Mutations in a minibinder against the UPF0122 protein ENL71_09885

Our target was the UPF0122 protein ENL71_09885 from Caldicellulosiruptor, modelled with this sequence: MQQENKVYLSLLYDFYKDFLTERQKKIIELYVNEDLTLGEISKELGISRQGVFDAFRKAEMVLKKYEAKLKLADRYYKNIGLIDEVLQKLRRIYDRYKDEEIMSIINSIQEWQDNV

The starting design was this 94-residue minibinder: SLSKDDKRRVFRAIQAITDVIQELGGGGKEAKKYFDKFIAVYKTDDKKALEIAEEFFQNVEDNKGKFKGDKAKSLVAQLLIATDLLIRIYKKAN

In silico complex, binder last:
Amino acid sequence: MQQENKVYLSLLYDFYKDFLTERQKKIIELYVNEDLTLGEISKELGISRQGVFDAFRKAEMVLKKYEAKLKLADRYYKNIGLIDEVLQKLRRIYDRYKDEEIMSIINSIQEWQDNV
Amino acid sequence: SLSKDDKRRVFRAIQAITDVIQELGGGGKEAKKYFDKFIAVYKTDDKKALEIAEEFFQNVEDNKGKFKGDKAKSLVAQLLIATDLLIRIYKKAN
Repeated sequence: MQQENKVYLSLLYDFYKDFLTERQKKIIELYVNEDLTLGEISKELGISRQGVFDAFRKAEMVLKKYEAKLKLADRYYKNIGLIDEVLQKLRRIYDRYKDEEIMSIINSIQEWQDNV
Repeated sequence: SLSKDDKRRVFRAIQAITDVIQELGGGGKEAKKYFDKFIAVYKTDDKKALEIAEEFFQNVEDNKGKFKGDKAKSLVAQLLIATDLLIRIYKKAN
């Protein structure tokens, strides 16, 4: 059974936040970046708990709707998986031959991966 | 200019558009023209990048009726969403 978690919601927000209203952005940011509960967000923004819950649910729906269509998060994870597979093979080759050129290639790929 | 975060988000949208245009094959030739124009400027000229992204979106919207079948319509919807995302990101920069 898969449950939506804060880490995945944060990733979807990073990809699709431009499709959210300013109110929705603020609520999601407080939830994922500041780790506020919905009750704490209600106090912070001065709106009812139901208002926060409704806006949060709508924002979550928007993010998931765009991901179902465009799949930016899925593409990101697939690319990371393929790169990790290549790195694993390169490390095995390095372990066998101790060629420092192989290690340089590994470091270059990891540096690129950290920036994408 | 774009923040580092916005640059990464542009890069990801570019990857999606690349994949979609490739999947469209011959049907994506017109879209590829706009995409190539965008690629030529997006790192160096935010105003022109926005203008081209708007032209790109409008061209896809204007031609969406030419695409038949569920797969092609889905790919065209993806182009519209990805170009709309580029517009929104670059509007903040301009």

Every structure and every effect of a mutation that I'll describe was computed rather than measured.

The first mutant of the binder was Gln15Arg+Gln78Leu. Gln15, on helix 1, grazed the target's Asn79, while Gln78, on helix 4, lay against target Leu70 and hydrogen-bonded to target Arg75. What we got was a decline in predicted binding. The mutant could not be placed reliably on the target, so I have no contacts to explain why.

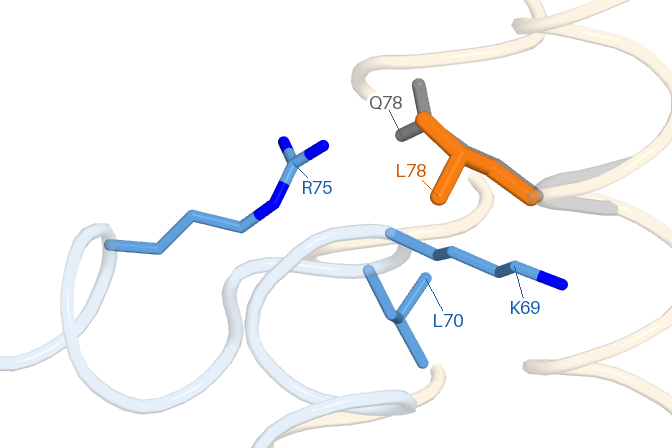
Gln78Leu is overlaid on the parent's pose near target Lys69, Leu70 and Arg75, with the old side chain gray, the new one orange and the target's residues blue. These views use one predicted model apiece and draw its polar contacts as dashes; some don't hold up in repeat predictions, and the text doesn't count them.

The starting design remained the parent for Lys4Met+Arg9Trp, both on helix 1. Lys4 brushed target Asn115. Arg9 hydrogen-bonded to the target's Asp14 backbone, lay against its like-charged Lys17 and formed a salt bridge with its Asp18. In a word, the prediction was worse. No dependable pose emerged, but removing a positive charge beside two aspartates was a plausible cost.

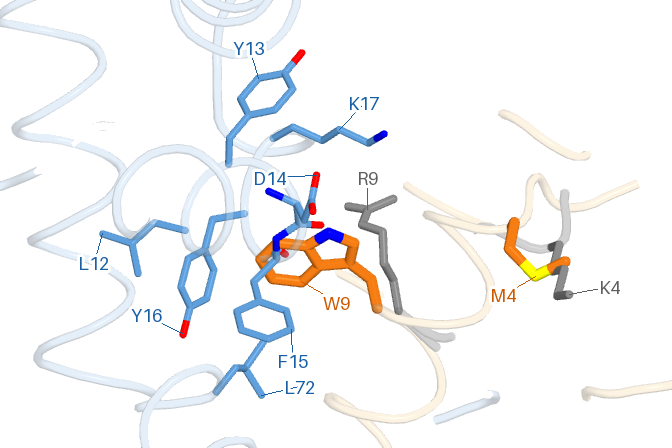
Arg9Trp and Lys4Met are laid onto the parent's pose, with target residues including Asp14, Phe15 and Lys17.

Next came Arg12Asn+Ile89Tyr. Arg12, on helix 1, rested on the target's Phe15 and hydrogen-bonded to its Val116 backbone, and Ile89, on helix 4, just reached target Asp18. This mutant was predicted to underperform the parent. Its placement was uncertain, though asparagine may have been too short to stand in for arginine.

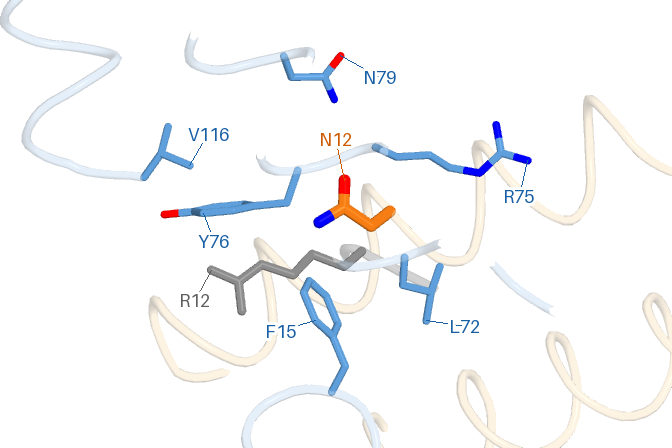
Arg12Asn is shown with target Phe15, Tyr76 and Val116.

Ala82Ile+Leu85Pro changed two helix 4 residues. Ala82 sat against target Leu70, and Leu85 against target Asp18 and Phe19. The direction of predicted binding was downward, and there was no trustworthy pose. Proline tends to disrupt helices, and isoleucine may have crowded the alanine's site, so either could have been responsible.

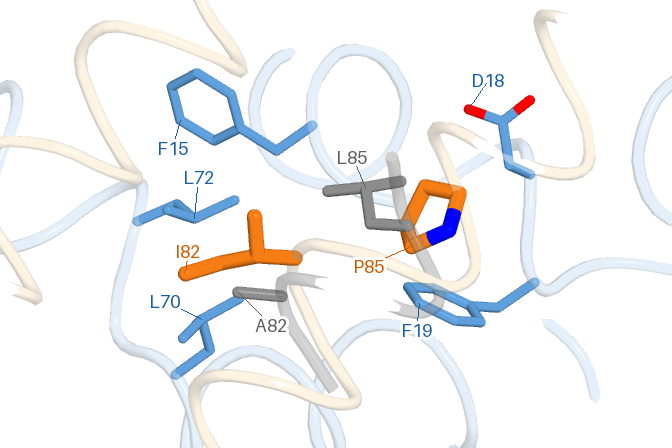
Leu85Pro and Ala82Ile are overlaid on the parent's pose beside target Asp18, Phe19 and Leu70.

Asp19Leu+Lys92Thr replaced helix 1's Asp19, which paired with target Arg75, and helix 4's Lys92, which paired with target Asp18. The mutant ended up a weaker binder in the prediction. It had no convincing placement, but neither new side chain could form a salt bridge, which suggested that at least one of those pairings mattered.

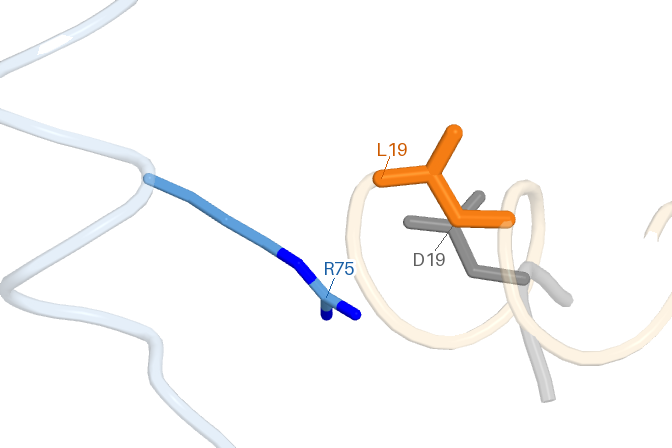
Asp19Leu is shown with target Arg75.

Phe11Leu+Ala13Leu lay on helix 1, where Phe11 leaned on target Val116 and Ala13 had no consistent partner. Predicted binding was about the same as for the parent. Leu11 only skimmed target Asn115, while Leu13 reached target Leu72, so a new hydrophobic contact may have offset a lost one.

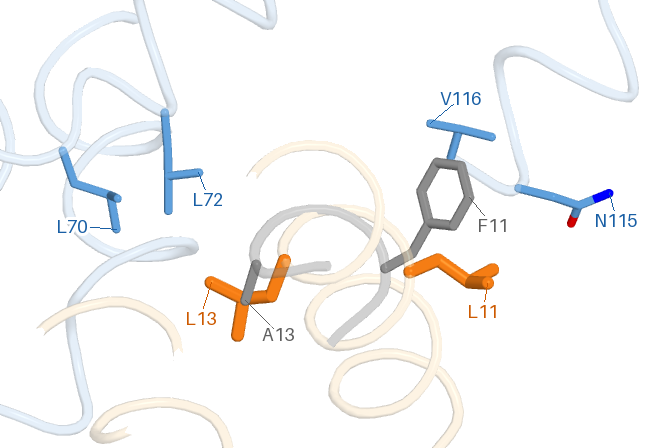
Phe11Leu and Ala13Leu appear with target Leu72, Asn115 and Val116.

Still on the starting design, consider Arg8Leu+Ile81Met. Arg8, on helix 1, touched the target's Asn115 and Val116, and Ile81, on helix 4, nestled among its Phe19, Tyr66, Lys69 and Leu70. We got no real shift in predicted binding. Leu8 moved onto target Phe15 and Tyr76, and Met81 kept all the isoleucine's partners except Phe19. Binder Gln78 also lost its hydrogen bond to target Arg75, so that bond seemed dispensable.

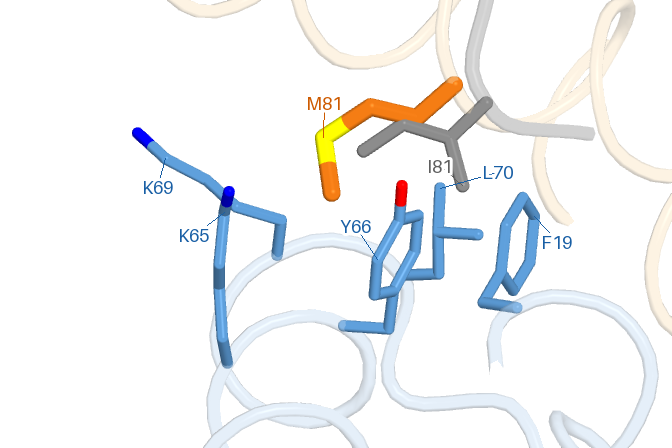
Ile81Met is shown among target Phe19, Tyr66, Lys69 and Leu70.

Then came Asp5Ser+Ala77Asp. Asp5, on helix 1, formed a salt bridge with target Lys17, and Ala77, on helix 4, made no lasting contact. To sum up the prediction: far better, and this mutant became the parent. Ser5 had no steady partner, but Asp77 paired with target Lys69. Binder Arg8 settled onto target Phe15 and Tyr76, and binder Arg9 gained a hydrogen bond to that phenylalanine's backbone. The gain could have come from the new salt bridge, a better-seated helix 1, or both.

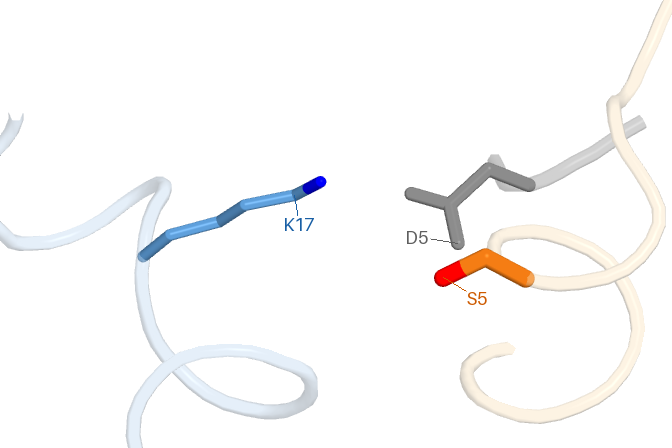
Asp5Ser is shown with target Lys17.

Lys4Met+Ile89Met was made on this new parent, where Lys4 lightly touched the target's Asp114 and Asn115, and Ile89 grazed its Asp18. The mutant was predicted to underperform the parent by a wide margin. Met89 still grazed Asp18, but Met4 held no contact, and binder Arg8 and Arg9 lost the contacts they had just gained. Perhaps the lysine's charge had helped position helix 1 near the target's aspartate.

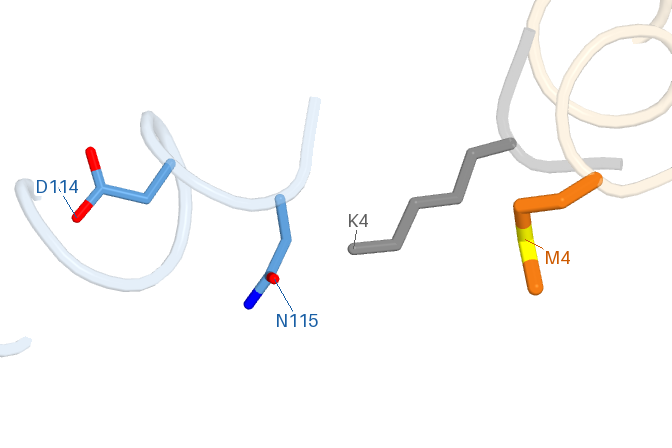
Lys4Met appears with target Asp114 and Asn115.

Now take Arg8Trp+Gln78Tyr. Arg8 lay across the target's Phe15, Tyr76 and Val116, and Gln78 against its Lys69 and Leu70. Predicted binding went sharply downward. Without a reliable pose, I can only suggest that one or both aromatic side chains were too bulky.

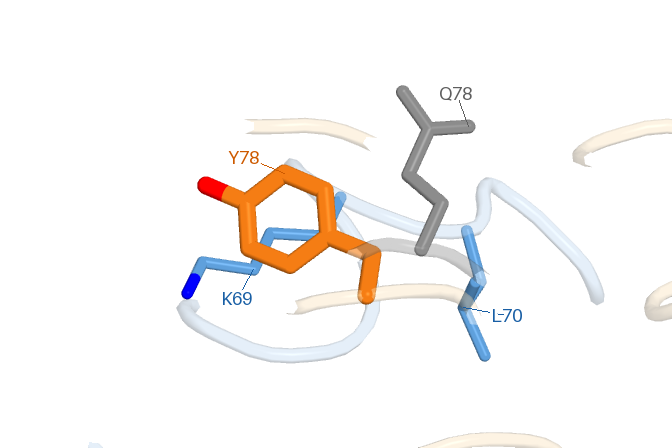
Gln78Tyr is laid onto the parent's pose beside target Lys69 and Leu70.

Arg12Tyr+Asp84Glu followed. In this parent, Arg12 contacted the target's Phe15, Leu72, Arg75, Tyr76 and Asn79, while Asp84, on helix 4, scarcely reached its Phe19. The mutant ended up a stronger predicted binder and became the parent. Tyr12 kept those neighbours and added a hydrogen bond to Asn79, Glu84 packed against Phe19, and binder Lys4 gained a hydrogen bond to the target's Asp114 backbone. A ring with a polar tip plausibly suited that partly hydrophobic patch, and glutamate offered extra reach, but I can't divide the credit.

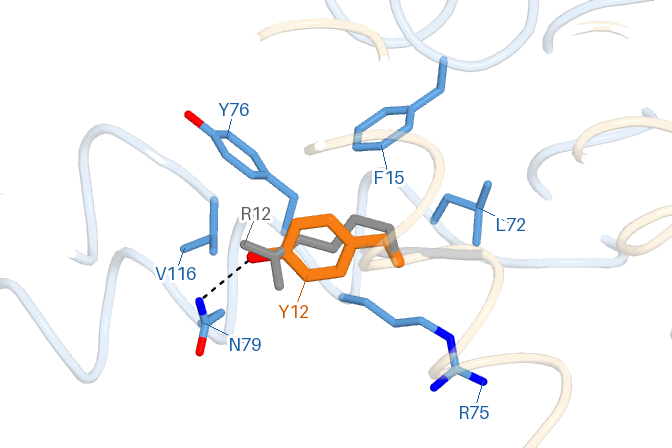
Arg12Tyr is shown among target Phe15, Leu72, Arg75, Tyr76 and Asn79.

Tyr12Lys+Gln15Asp changed that same tyrosine, in its patch around target Phe15 and Asn79, along with Gln15, which now brushed target Arg75. Predicted binding was far weaker than for the parent. Lys12 kept most of the patch but lost Asn79 altogether, and Asp15 only skimmed target Arg75 and Asn79. Losing the ring and its hydrogen bond was a likely cost, although the aspartate may have contributed.

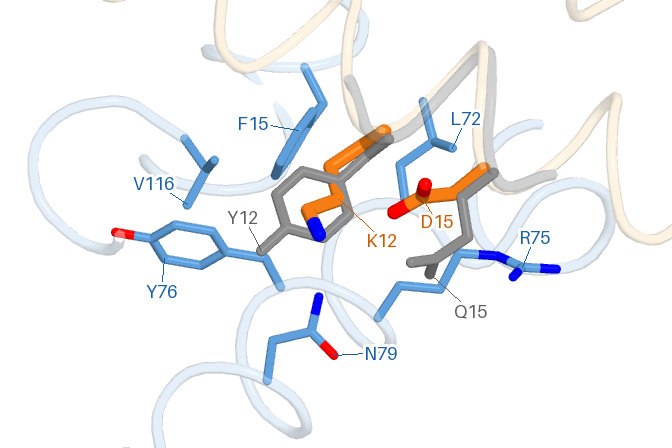
Tyr12Lys and Gln15Asp appear with target Phe15, Arg75 and Asn79.

Next was Phe11Val+Ala82Val. Phe11 rested on the target's Trp112 and Val116, and Ala82 on its Leu70. What we got was a drop in predicted binding. Val82 still touched Leu70, but Val11 had no stable contact, and binder Arg8 and Tyr12 shed some of theirs. Valine may have been too short at position 11, or too bulky at 82.

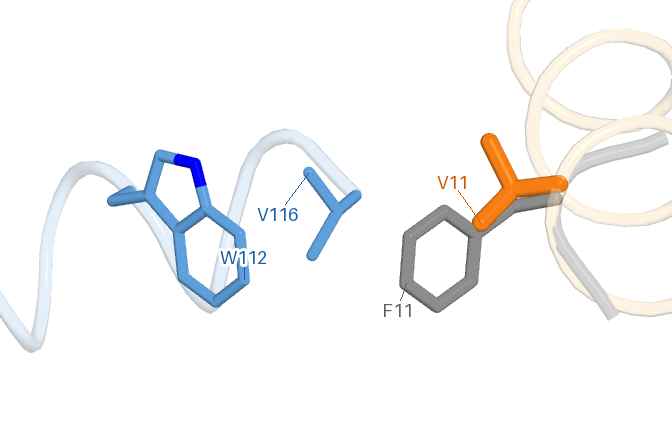
Phe11Val is shown with target Trp112 and Val116.

Ala16Met+Ile81Met put a methionine on each of helices 1 and 4. Ala16 was at the fringe of target Leu70, Leu72 and Arg75, while Ile81 pressed on target Tyr66, Lys69 and Leu70. In a word, the prediction was neutral. Met16 packed against the alanine's neighbours and Met81 kept the isoleucine's, but binder Asp77 lost its salt bridge to target Lys69. Gains and losses may have cancelled.

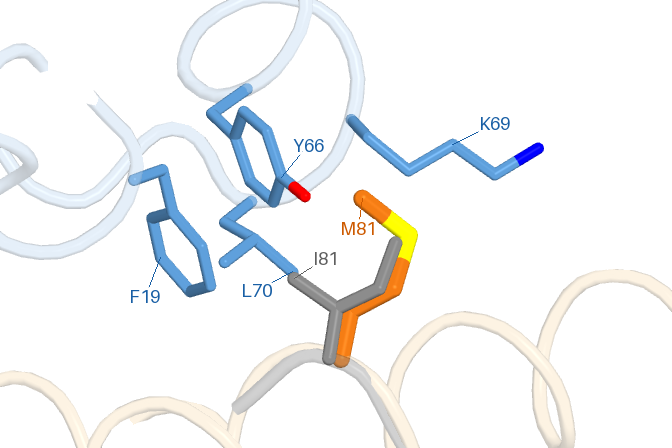
Ile81Met appears with target Tyr66, Lys69 and Leu70.

The same parent received Phe11Trp+Arg88Lys. Phe11 touched target Trp112 and Val116, and Arg88, on helix 4, lay against target Asp18 and Phe19, hydrogen-bonding to the aspartate's backbone. This mutant roughly matched the parent in the prediction. Both new residues kept their packing partners, though Lys88 lacked the hydrogen bond. Keeping the aromatic character and the positive charge was apparently enough.

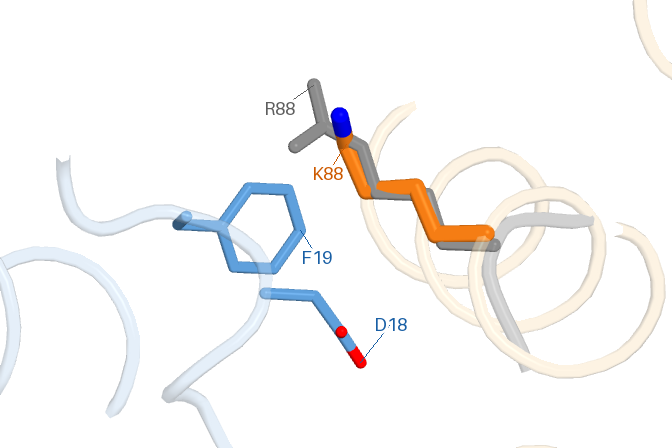
Arg88Lys is shown with target Asp18 and Phe19.

Gln15Tyr+Glu84Tyr replaced a glutamine that grazed target Arg75 and a glutamate that leaned on target Phe19. Predicted binding moved in neither direction. Tyr15 packed against Arg75 and Tyr84 against Phe19, while binder Arg88 left that phenylalanine and traded its backbone hydrogen bond for a salt bridge with target Asp18. The rings seemed to rearrange contacts without net benefit.

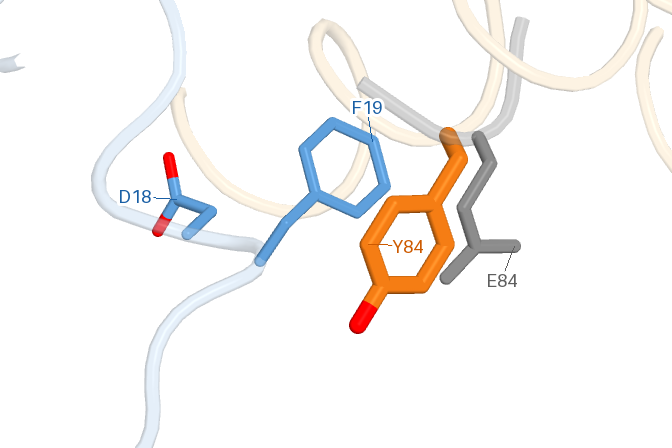
Glu84Tyr appears with target Asp18 and Phe19.

Arg8Leu+Leu85Met again started from that parent. Arg8 contacted the target's Phe15, Tyr76 and Val116, hydrogen-bonding to the valine's backbone, and Leu85 sat on target Phe19. Predicted binding was about the same as for the parent. Leu8 kept only Tyr76, whereas Met85 spread across target Phe15, Phe19 and Leu72, perhaps making up the difference.

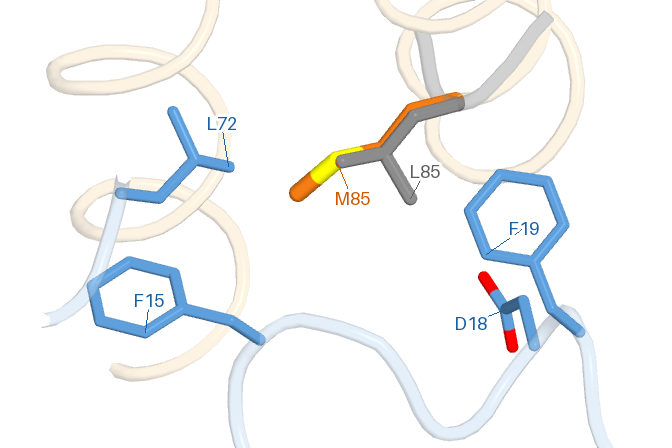
Leu85Met is shown among target Phe15, Phe19 and Leu72.

The best design overall was therefore Asp5Ser+Arg12Tyr+Ala77Asp+Asp84Glu. Its interface was modelled with confidence, and it was predicted to bind far better than the start.

Its sequence was: SLSKSDKRRVFYAIQAITDVIQELGGGGKEAKKYFDKFIAVYKTDDKKALEIAEEFFQNVEDNKGKFKGDKAKSLVDQLLIATELLIRIYKKAN

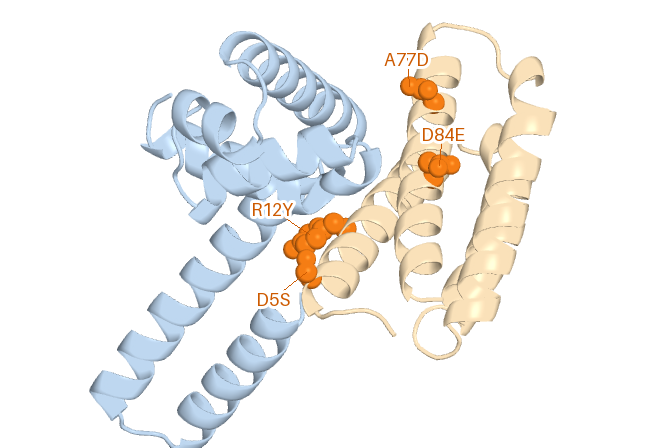
The whole final complex shows the target in pale blue and the binder in pale orange, with side chains that differ from the start as orange spheres.

So what did this target want from a binder? On helix 1, the predictions favored tyrosine at 12, lying among the target's Phe15, Leu72 and Tyr76 and hydrogen-bonding to its Asn79, and a large hydrophobic residue at 11, facing its Trp112 and Val116. On helix 4, they favored hydrophobic side chains at 81 and 85, against target Tyr66, Leu70 and Phe19, with methionine tolerated at either.

Around that packing they favored complementary charges: binder Lys4 near target Asp114, binder Arg9, Arg88 and Lys92 around target Asp18, and binder Asp19 and Asp77 opposite target Arg75 and Lys69. Remember that the binder's Asp77 arrived with Ser5, and its Tyr12 with Glu84, so the evidence supported each pair together.

The predictions argued against stripping the charges at binder positions 4, 9, 19 and 92, and against asparagine or lysine at 12, valine at 11, leucine or tyrosine at 78, branched replacements for Ala82 and proline at 85. Each of those came with a second mutation, so treat each as a suspect rather than a proven cause.